# Mutating a minibinder against arsenate reductase

The target was arsenate reductase from Verrucomicrobiota.

Target sequence: MQTKMSSSATKPAFLFLCTGNSARSVLAEFLFRSLAGDRFRVESAGSHPTGRVNPHALSVLQNTYGIDASAARSKRIDELPHEPFAAVVTLCDSAAAHCPVWPYPAARAHWPFPDPAAVEGTAEEKEKAFRDVAQALEERFRRLLALPLENFFDRLRLEQELHRLAS

Starting binder: QFPPLTPRERRRVRRRIRRFIRALRRAKRRGESLLPFWPAFARLWQAAAGDDEAFEFLQAEIRRVLSE

The predicted pose of the binder on its target:
Amino acid sequence: MQTKMSSSATKPAFLFLCTGNSARSVLAEFLFRSLAGDRFRVESAGSHPTGRVNPHALSVLQNTYGIDASAARSKRIDELPHEPFAAVVTLCDSAAAHCPVWPYPAARAHWPFPDPAAVEGTAEEKEKAFRDVAQALEERFRRLLALPLENFFDRLRLEQELHRLAS
Amino acid sequence: QFPPLTPRERRRVRRRIRRFIRALRRAKRRGESLLPFWPAFARLWQAAAGDDEAFEFLQAEIRRVLSE
């Protein structure tokens, strides 16, 4: 089992998607990795990446949560490892959003969040918009992670739980 | 991209799945933590991901254990 000599190198992964991979999905990636990176690999990507992580996302992660996200990148889904994901969660606020389709088996869910990058106003108002989304994501992640661990083995059950959390 | 499994590879993956499921069932029945099973699960998930039959077998067996 040459490619599997280190079984610890492979964890089930969560993938967070949005259009630009600069705001919501970056917040989700780093928050979820902070909470559950010991159990999951965590990735994010976009269907139409902006190419630049929004500075307010980095600021909120650092200043509110103490998370250094300087390695964060805005990237396309085809830059990701071609591996199975346990779950793929889209964060766009529209059902018609141009979120990419992940071609492999995964629990799939749509968790719409408002786009904090679309907020007009002062730097403080923009920062607050990002903080509000981050807080909402953190709350939902803690509810997800309070579920029995065995739910994460079952794609159908995990998908049902993810759907329940969306409402 | 996950290439489809040959029939021989599928049989081997199914045997690995059966061994995993037996161990998982024993741990669940004893009330033991299932956390130590993450690495083995991830490897089976990856091995089965490109083959609908093998993947459905893994999922059906897990569902049976969890409903016991």
């Amino acid at each position: 089992m040459q490619t599997k000599m280190s079984s610890s190198a492979t964890k089930p992964a969560f993938l967070f998607l949005c259009t630009g991979n600069s705001a919501r999905s970056v917040l989700a990636e780093f928050l979820f990795r902070s909470l559950a990176g010991d159990r999951f690999r965590v990735e994010s990507a976009g269907s139409h990446p902006t190419g630049r992580v929004n500075p307010h996302a980095l600021s909120v992660l650092q200043n509110t949560y103490g998370i250094d996200a300087s390695a964060a990148r805005s990237k396309r889904i085809d830059e990701l490892p071609h591996e199975p994901f346990a779950a793929v969660v889209t964060l766009c606020d529209s059902a018609a959003a141009h979120c990419p389709v992940w071609p492999y088996p995964a629990a799939r869910a749509h968790w719409p969040f408002p786009d904090p990058a679309a907020v007009e106003g002062t730097a403080e108002e923009k920062e607050k918009a990002f903080r509000d989304v981050a807080q909402a994501l953190e709350e939902r992640f803690r509810r997800l992670l309070a579920l029995p661990l065995e739910n994460f083995f079952d794609r159908l059950r995990l998908e049902q739980e993810l759907h329940r959390l969306a409402s | 991209q996950f290439p489809p499994l040959t029939p021989r590879e599928r049989r081997r993956v199914r045997r690995r799945i059966r061994r995993f499921i037996r161990a998982l069932r024993r741990a669940k029945r004893r009330g033991e933590s299932l956390l130590p099973f993450w690495p083995a699960f991830a490897r089976l998930w990856q091995a089965a991901a490109g083959d609908d039959e093998a993947f459905e077998f893994l999922q059906a067996e897990i569902r049976r254990v969890l409903s016991e």

Every structure and binding outcome here came from prediction, and none was measured.

## Helices 2 and 3 of the binder

The first candidate carried A42P, and its predicted binding outlook was strongly negative. A42, in helix 2, had rested against the target loop at T10, K11 and P12; with proline, the binder could not be placed reliably. Proline lacks the backbone NH that a helix uses for hydrogen bonding, so it may have distorted this stretch. The starting design remained the current lead.

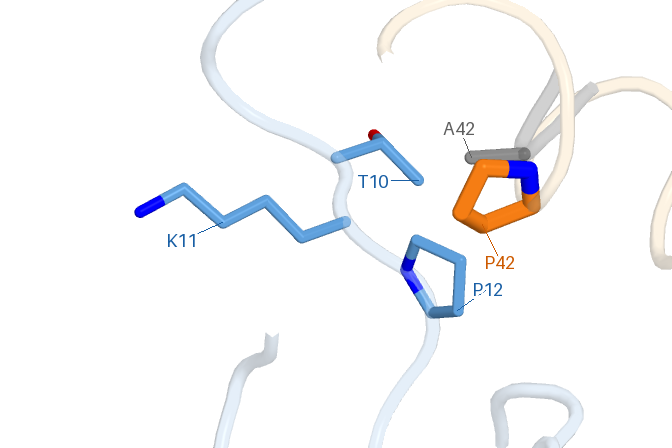
A42P beside target T10, K11 and P12, with the old side chain gray, the new one orange and the target's residues blue. Each close-up shows one of several predicted models, with close polar atoms joined by dashes; only those that persist from model to model count as bonds in the text.

The F55M variant probably bound the target about as well as the current lead. In helix 3, the phenylalanine had leaned on target P105, whereas methionine found no lasting partner. That ring contact therefore seemed dispensable, but the mutation offered no gain and was not kept.

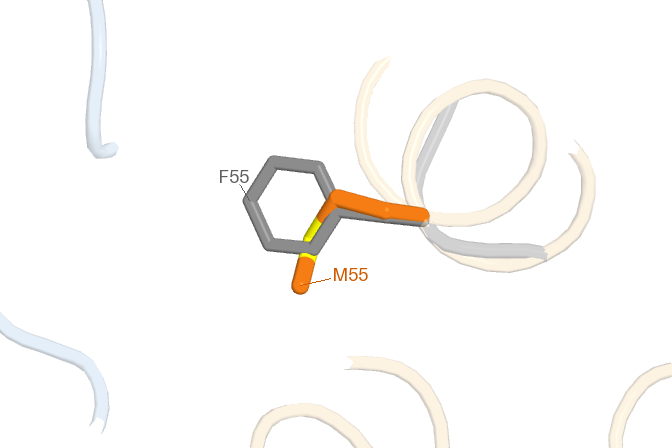
F55M, with no target residue near enough to be drawn.

Predicted affinity after E56Q and L66K stood below that of the current lead. Both lay in helix 3, where E56 had grazed target R155 and L66 had lain against target E150. Lysine near a glutamate might sound attractive, yet no dependable complex emerged, and neither mutation could be blamed separately.

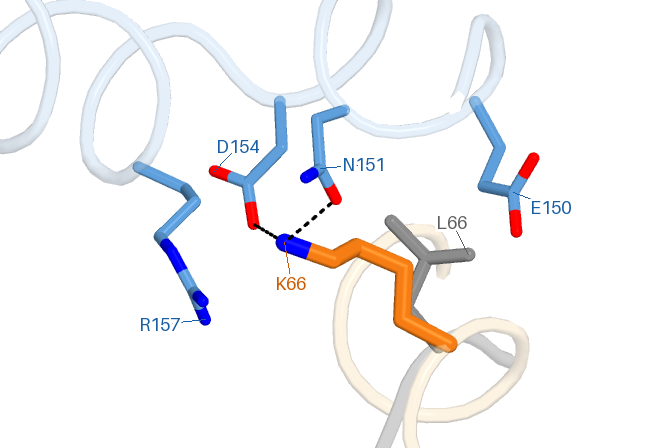
L66K with target E150, N151, D154 and R157.

Under L35E and W45R, both in helix 2, the computed affinity moved sharply upward. E35 touched target L149, as the leucine had. W45 had rested on target P84 and A86; arginine kept the A86 contact and hydrogen-bonded to the backbone of P84 and F85. Elsewhere, binder K28 gained a salt bridge to target E150, and binder R43 met target A9 through packing and a backbone hydrogen bond.

Arginine suits exposed backbone carbonyls, which may have helped, although the credit belonged to the pair. This candidate became the current lead.

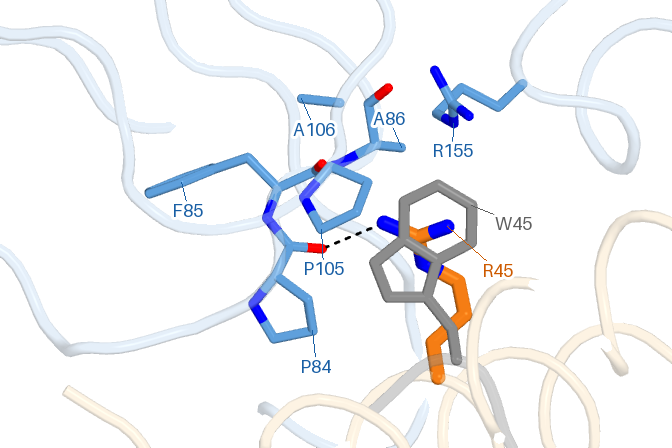
W45R among target P84, F85, A86, P105, A106 and R155.

## The binder's N-terminus and helical face

For Q1W, W38V, R43E and I62F together, the predicted outlook was very poor. Binder Q1 had made a backbone hydrogen bond with target Y104, and R43 one with target A9, while I62 had touched target F153 and D154. Binder W38 had nestled among target P12, F40, L149, F152 and F153. The candidate had no convincing bound arrangement. Valine may have underfilled that hydrophobic patch, but the other mutations obscured its role.

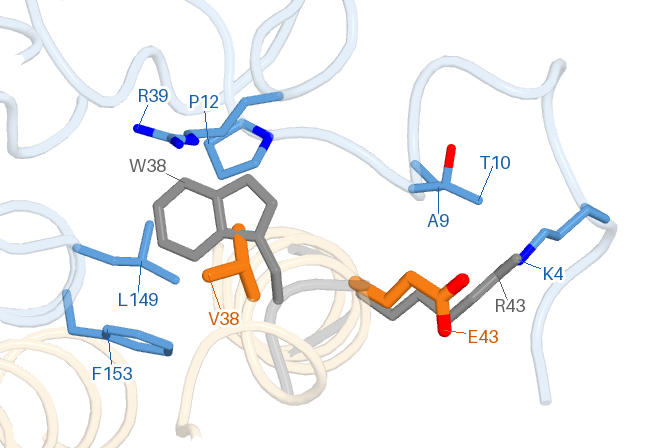
W38V and R43E overlaid on the earlier pose, near target A9, T10, P12, R39, L149 and F153.

The variant with Q1F and F41G probably bound far worse than the current lead. Binder Q1 had bonded to target Y104, and F41, in helix 2, had pressed against target P12 and F153. After the mutations, the binder's placement was uncertain. Glycine removes the ring and tends to loosen a helix, making F41G a plausible, unproven cause.

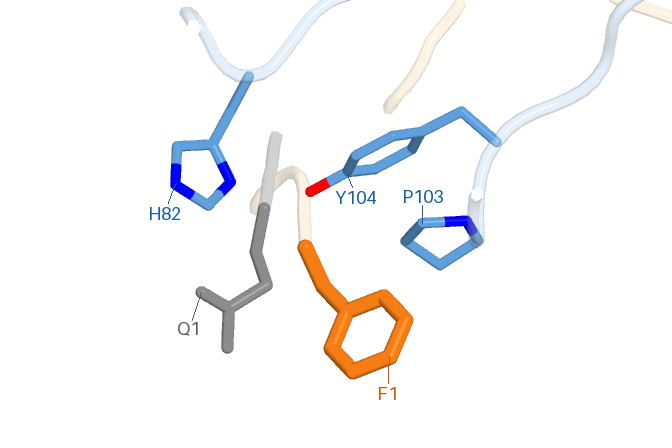
Q1F beside target H82, P103 and Y104.

Modelled affinity after F2I, A42L, R45I and Q59R stood far below that of the current lead. Binder F2 had lain across target H82, E83, P84 and Y104, and A42 against target T10 through P12. Binder R45 had hydrogen-bonded to the target backbone at P84 and F85, and Q59 at F153 and R155. No trustworthy pose remained. Isoleucine could not reproduce arginine's bonds, and leucine may have crowded the loop, but these effects were inseparable.

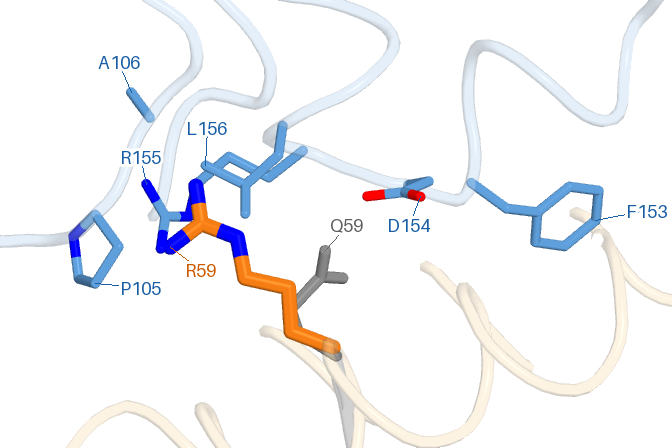
Q59R overlaid on the earlier pose, near target P105, F153, D154 and R155.

Under F2Y, L34A, E35M and F41A, expected affinity dropped steeply. Binder F2 had met the target around P84 and Y104, and E35 had met target L149. Binder L34, in the loop before helix 2, had shared target F153 with F41. The prediction settled on no clear complex. Trimming both of these neighbours of F153 to alanine may have stripped away too much hydrophobic surface, though neither change was tried alone.

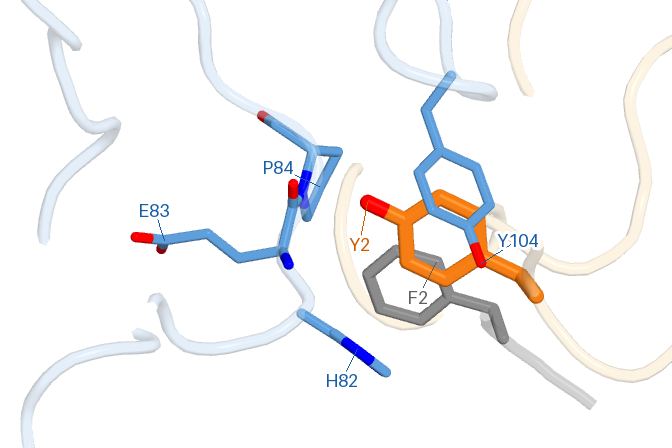
F2Y overlaid on the earlier pose, beside target H82, E83, P84 and Y104.

## Around target P84, P105 and D154

The predicted outlook for F55W with R63V was strongly negative. From helix 3, F55 had touched target P105, and R63 had formed a salt bridge with target D154. This candidate could not be positioned with confidence. Valine gave up the charge and tryptophan demanded more room; either might have mattered.

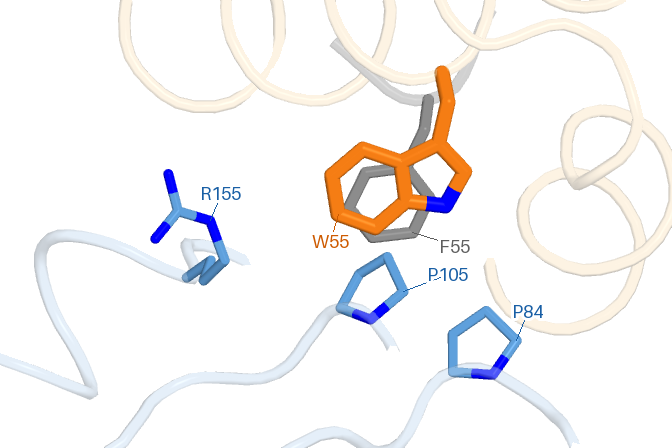
F55W with target P84, P105 and R155.

The A49L and F55S variant probably bound much more weakly than the current lead. In helix 2, L49 still touched target P84, as alanine had, but S55 let go of target P105. Binder Q1 also lost its bond to target Y104, F2 its contact with target P84, and K28 its salt bridge. Methionine had already surrendered the P105 contact without evident cost, so that loss alone seemed an insufficient explanation. Extra bulk at 49, or serine's weak helix preference, may have contributed.

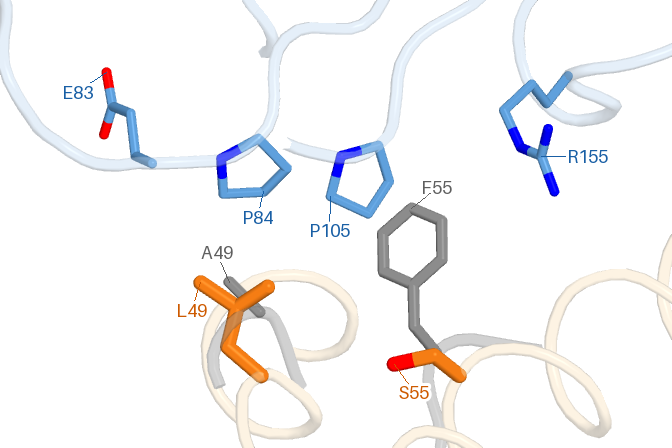
A49L and F55S near target E83, P84, P105 and R155.

## The hydrophobic patch at target F153

Computed affinity after F37Y stood roughly level with that of the current lead. F37, in helix 2, had packed against target F153, which tyrosine only brushed. Binder Q1 lost its bond to target Y104, and Q59 its packing against target R155. The interface apparently tolerated the added hydroxyl and these losses, but phenylalanine was retained.

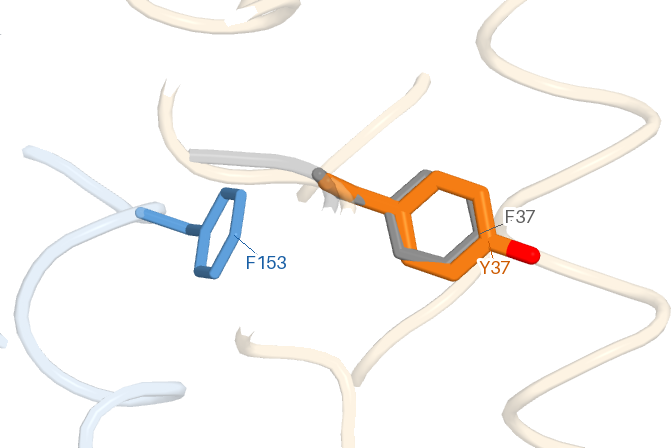
F37Y beside target F153.

Under W38L, the predicted affinity moved upward. Leucine, in helix 2, kept tryptophan's contacts with target P12, L149 and F153, gave up F40 and F152, and packed against target R39 instead of bonding to its backbone. Binder R45 gained a hydrogen bond to the backbone of target P105, while binder E35 reached target R39 and came near the like-charged D38. The binder also lost its links to target Y104 through Q1, E150 through K28, and T10 through A42.

Such mixed changes did not explain the gain by themselves, though a smaller hydrophobic side chain may have let the helix seat more comfortably. W38L joined L35E and W45R in the current lead.

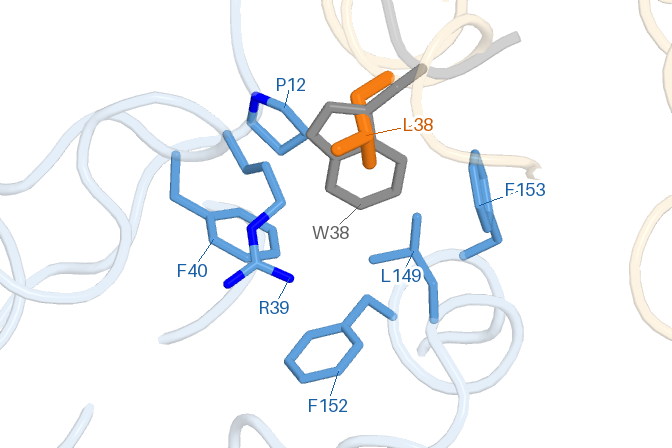
W38L among target P12, R39, F40, L149, F152 and F153.

## Binder helix 1, helix 2 and the loop beyond

For D51S, the binding outlook was likely neutral. Neither aspartate nor serine at this loop position held on to the target, which fitted the result. Elsewhere, binder R43 picked up packing against target A9, and F55 lost it against target R155. The current lead was unchanged.

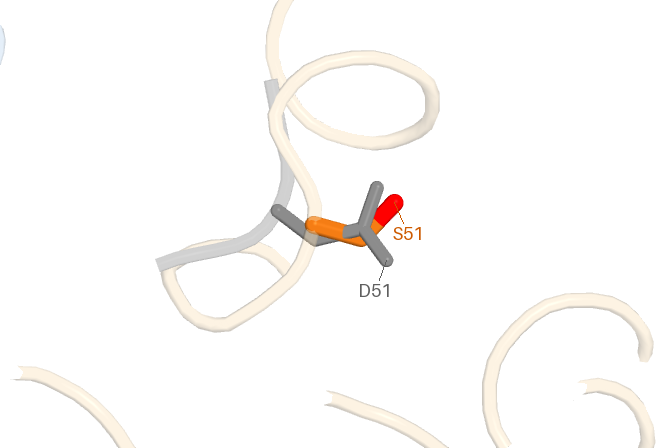
D51S, with no target residue within drawing range.

The variant with F20M and R45K probably bound the target far worse. F20, in helix 1, had reached target F153, but methionine made no stable contact. Binder R45 had hydrogen-bonded to the target backbone at P84, F85 and P105, whereas lysine merely lay against P84. Keeping the charge thus did not preserve the bonds of arginine's branched head, although the missing ring at 20 could also have driven the decline.

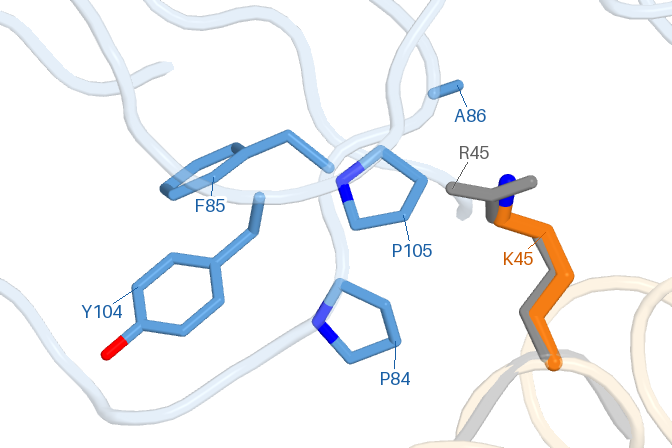
R45K with target P84, F85, A86, Y104 and P105.

Predicted affinity after L24W, R45V, Q46R and D51S stood above that of the current lead. In helix 1, L24 had lacked a steady partner, and tryptophan now reached target E150 and F153. Binder V45 exchanged arginine's backbone bonds for packing against target P84. Binder Q46 had touched that proline; R46 instead formed a salt bridge with target E83 and bonded to the backbone of target A9, despite the target's positive R41 nearby. S51 remained out of contact. Binder K28 regained its salt bridge, and F2 took over target P105 from F55.

Arginine at 45 was evidently replaceable in this setting, perhaps because the new contacts at 24 and 46 compensated. D51S had been neutral alone, and the other mutations could not be disentangled. All four were carried into the current lead.

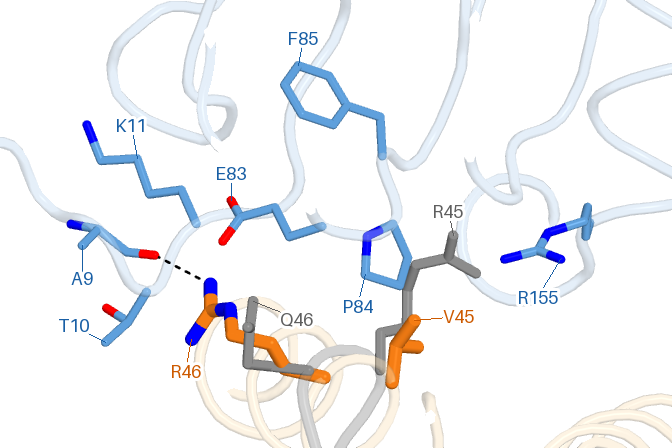
R45V and Q46R near target A9, T10, K11, E83, P84 and F85.

Under W24F, the modelled affinity hardly moved. Phenylalanine kept the contact with target F153 but not E150, and binder K28 lost its bridge to E150, while binder R63 gained a contact with target L156. This suggested that either ring sufficed and that these E150 contacts were not decisive. Tryptophan stayed.

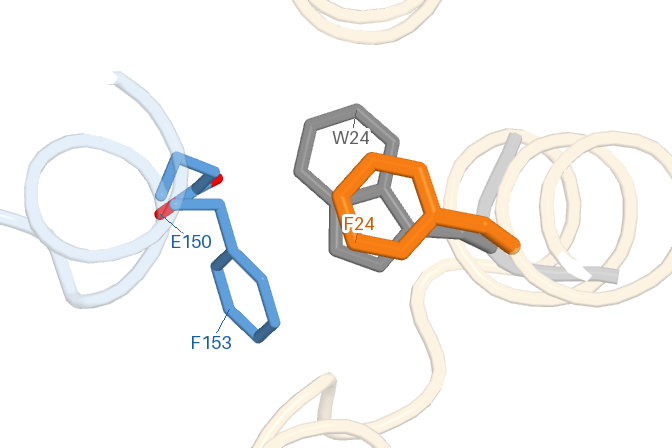
W24F beside target E150 and F153.

For F37V, L38V, A42Y and R46K, all in helix 2, the predicted outlook was heavily negative. Binder F37 and L38 had both met target F153, with L38 also touching target P12, R39 and L149. Binder A42 had fitted against target K11 and P12, and R46 had engaged target A9 and E83. No reliable binding mode appeared. Valines are short and poor helix formers, and tyrosine may have been too large for alanine's place, but no single cause was established.

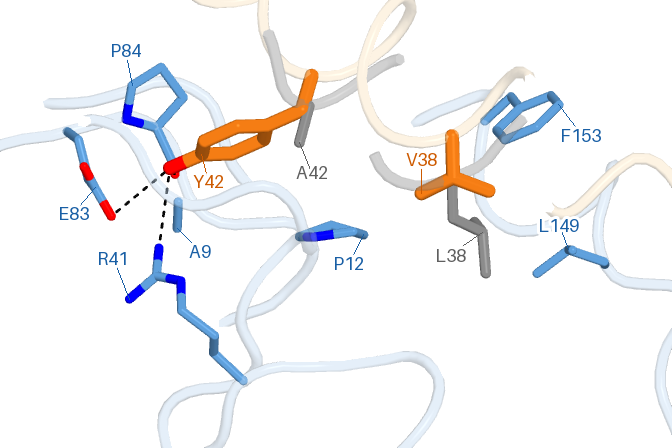
A42Y and L38V near target P12, R41, E83, P84, L149 and F153.

## The whole interface

The best design overall carried L24W, L35E, W38L, W45V, Q46R and D51S. It was predicted to bind far better than the start, with a confidently modelled interface.

Final binder: QFPPLTPRERRRVRRRIRRFIRAWRRAKRRGESLEPFLPAFARLVRAAAGSDEAFEFLQAEIRRVLSE

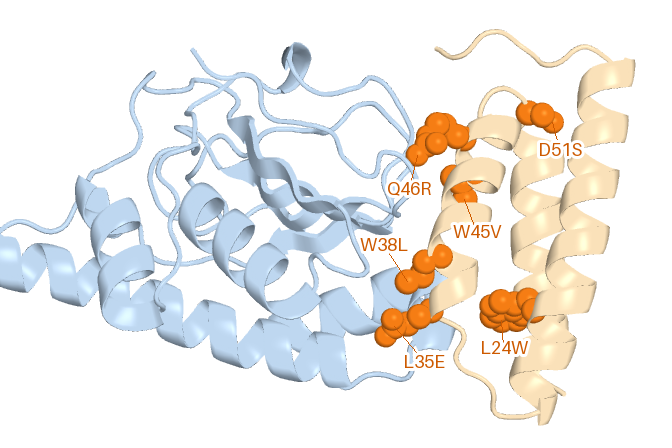
The final complex, with the target pale blue, the binder pale orange and side chains that differ from the start as orange spheres.

So what did this target want? The predictions favored hydrophobic cover for target F153, supplied by binder F20, L34, F37, F41, I62 and an aromatic ring at 24. Leucine at binder position 38 was the only improvement shown in isolation. Along the target's loops, the favored binder kept a ring at 2 and small alanines at 42 and 49, while its Q59 bonded to the target backbone at F153 and R155. Near target E83 and P84, the predictions favored a hydrogen-bonding arginine, either at binder position 45 or at 46 beside V45.

They disfavored proline at binder position 42. With less certainty, because these mutations came in groups, they also argued against bulk at 42 or 49, valine at 38, removing the rings at 20 or 41, and lysine in place of either arginine.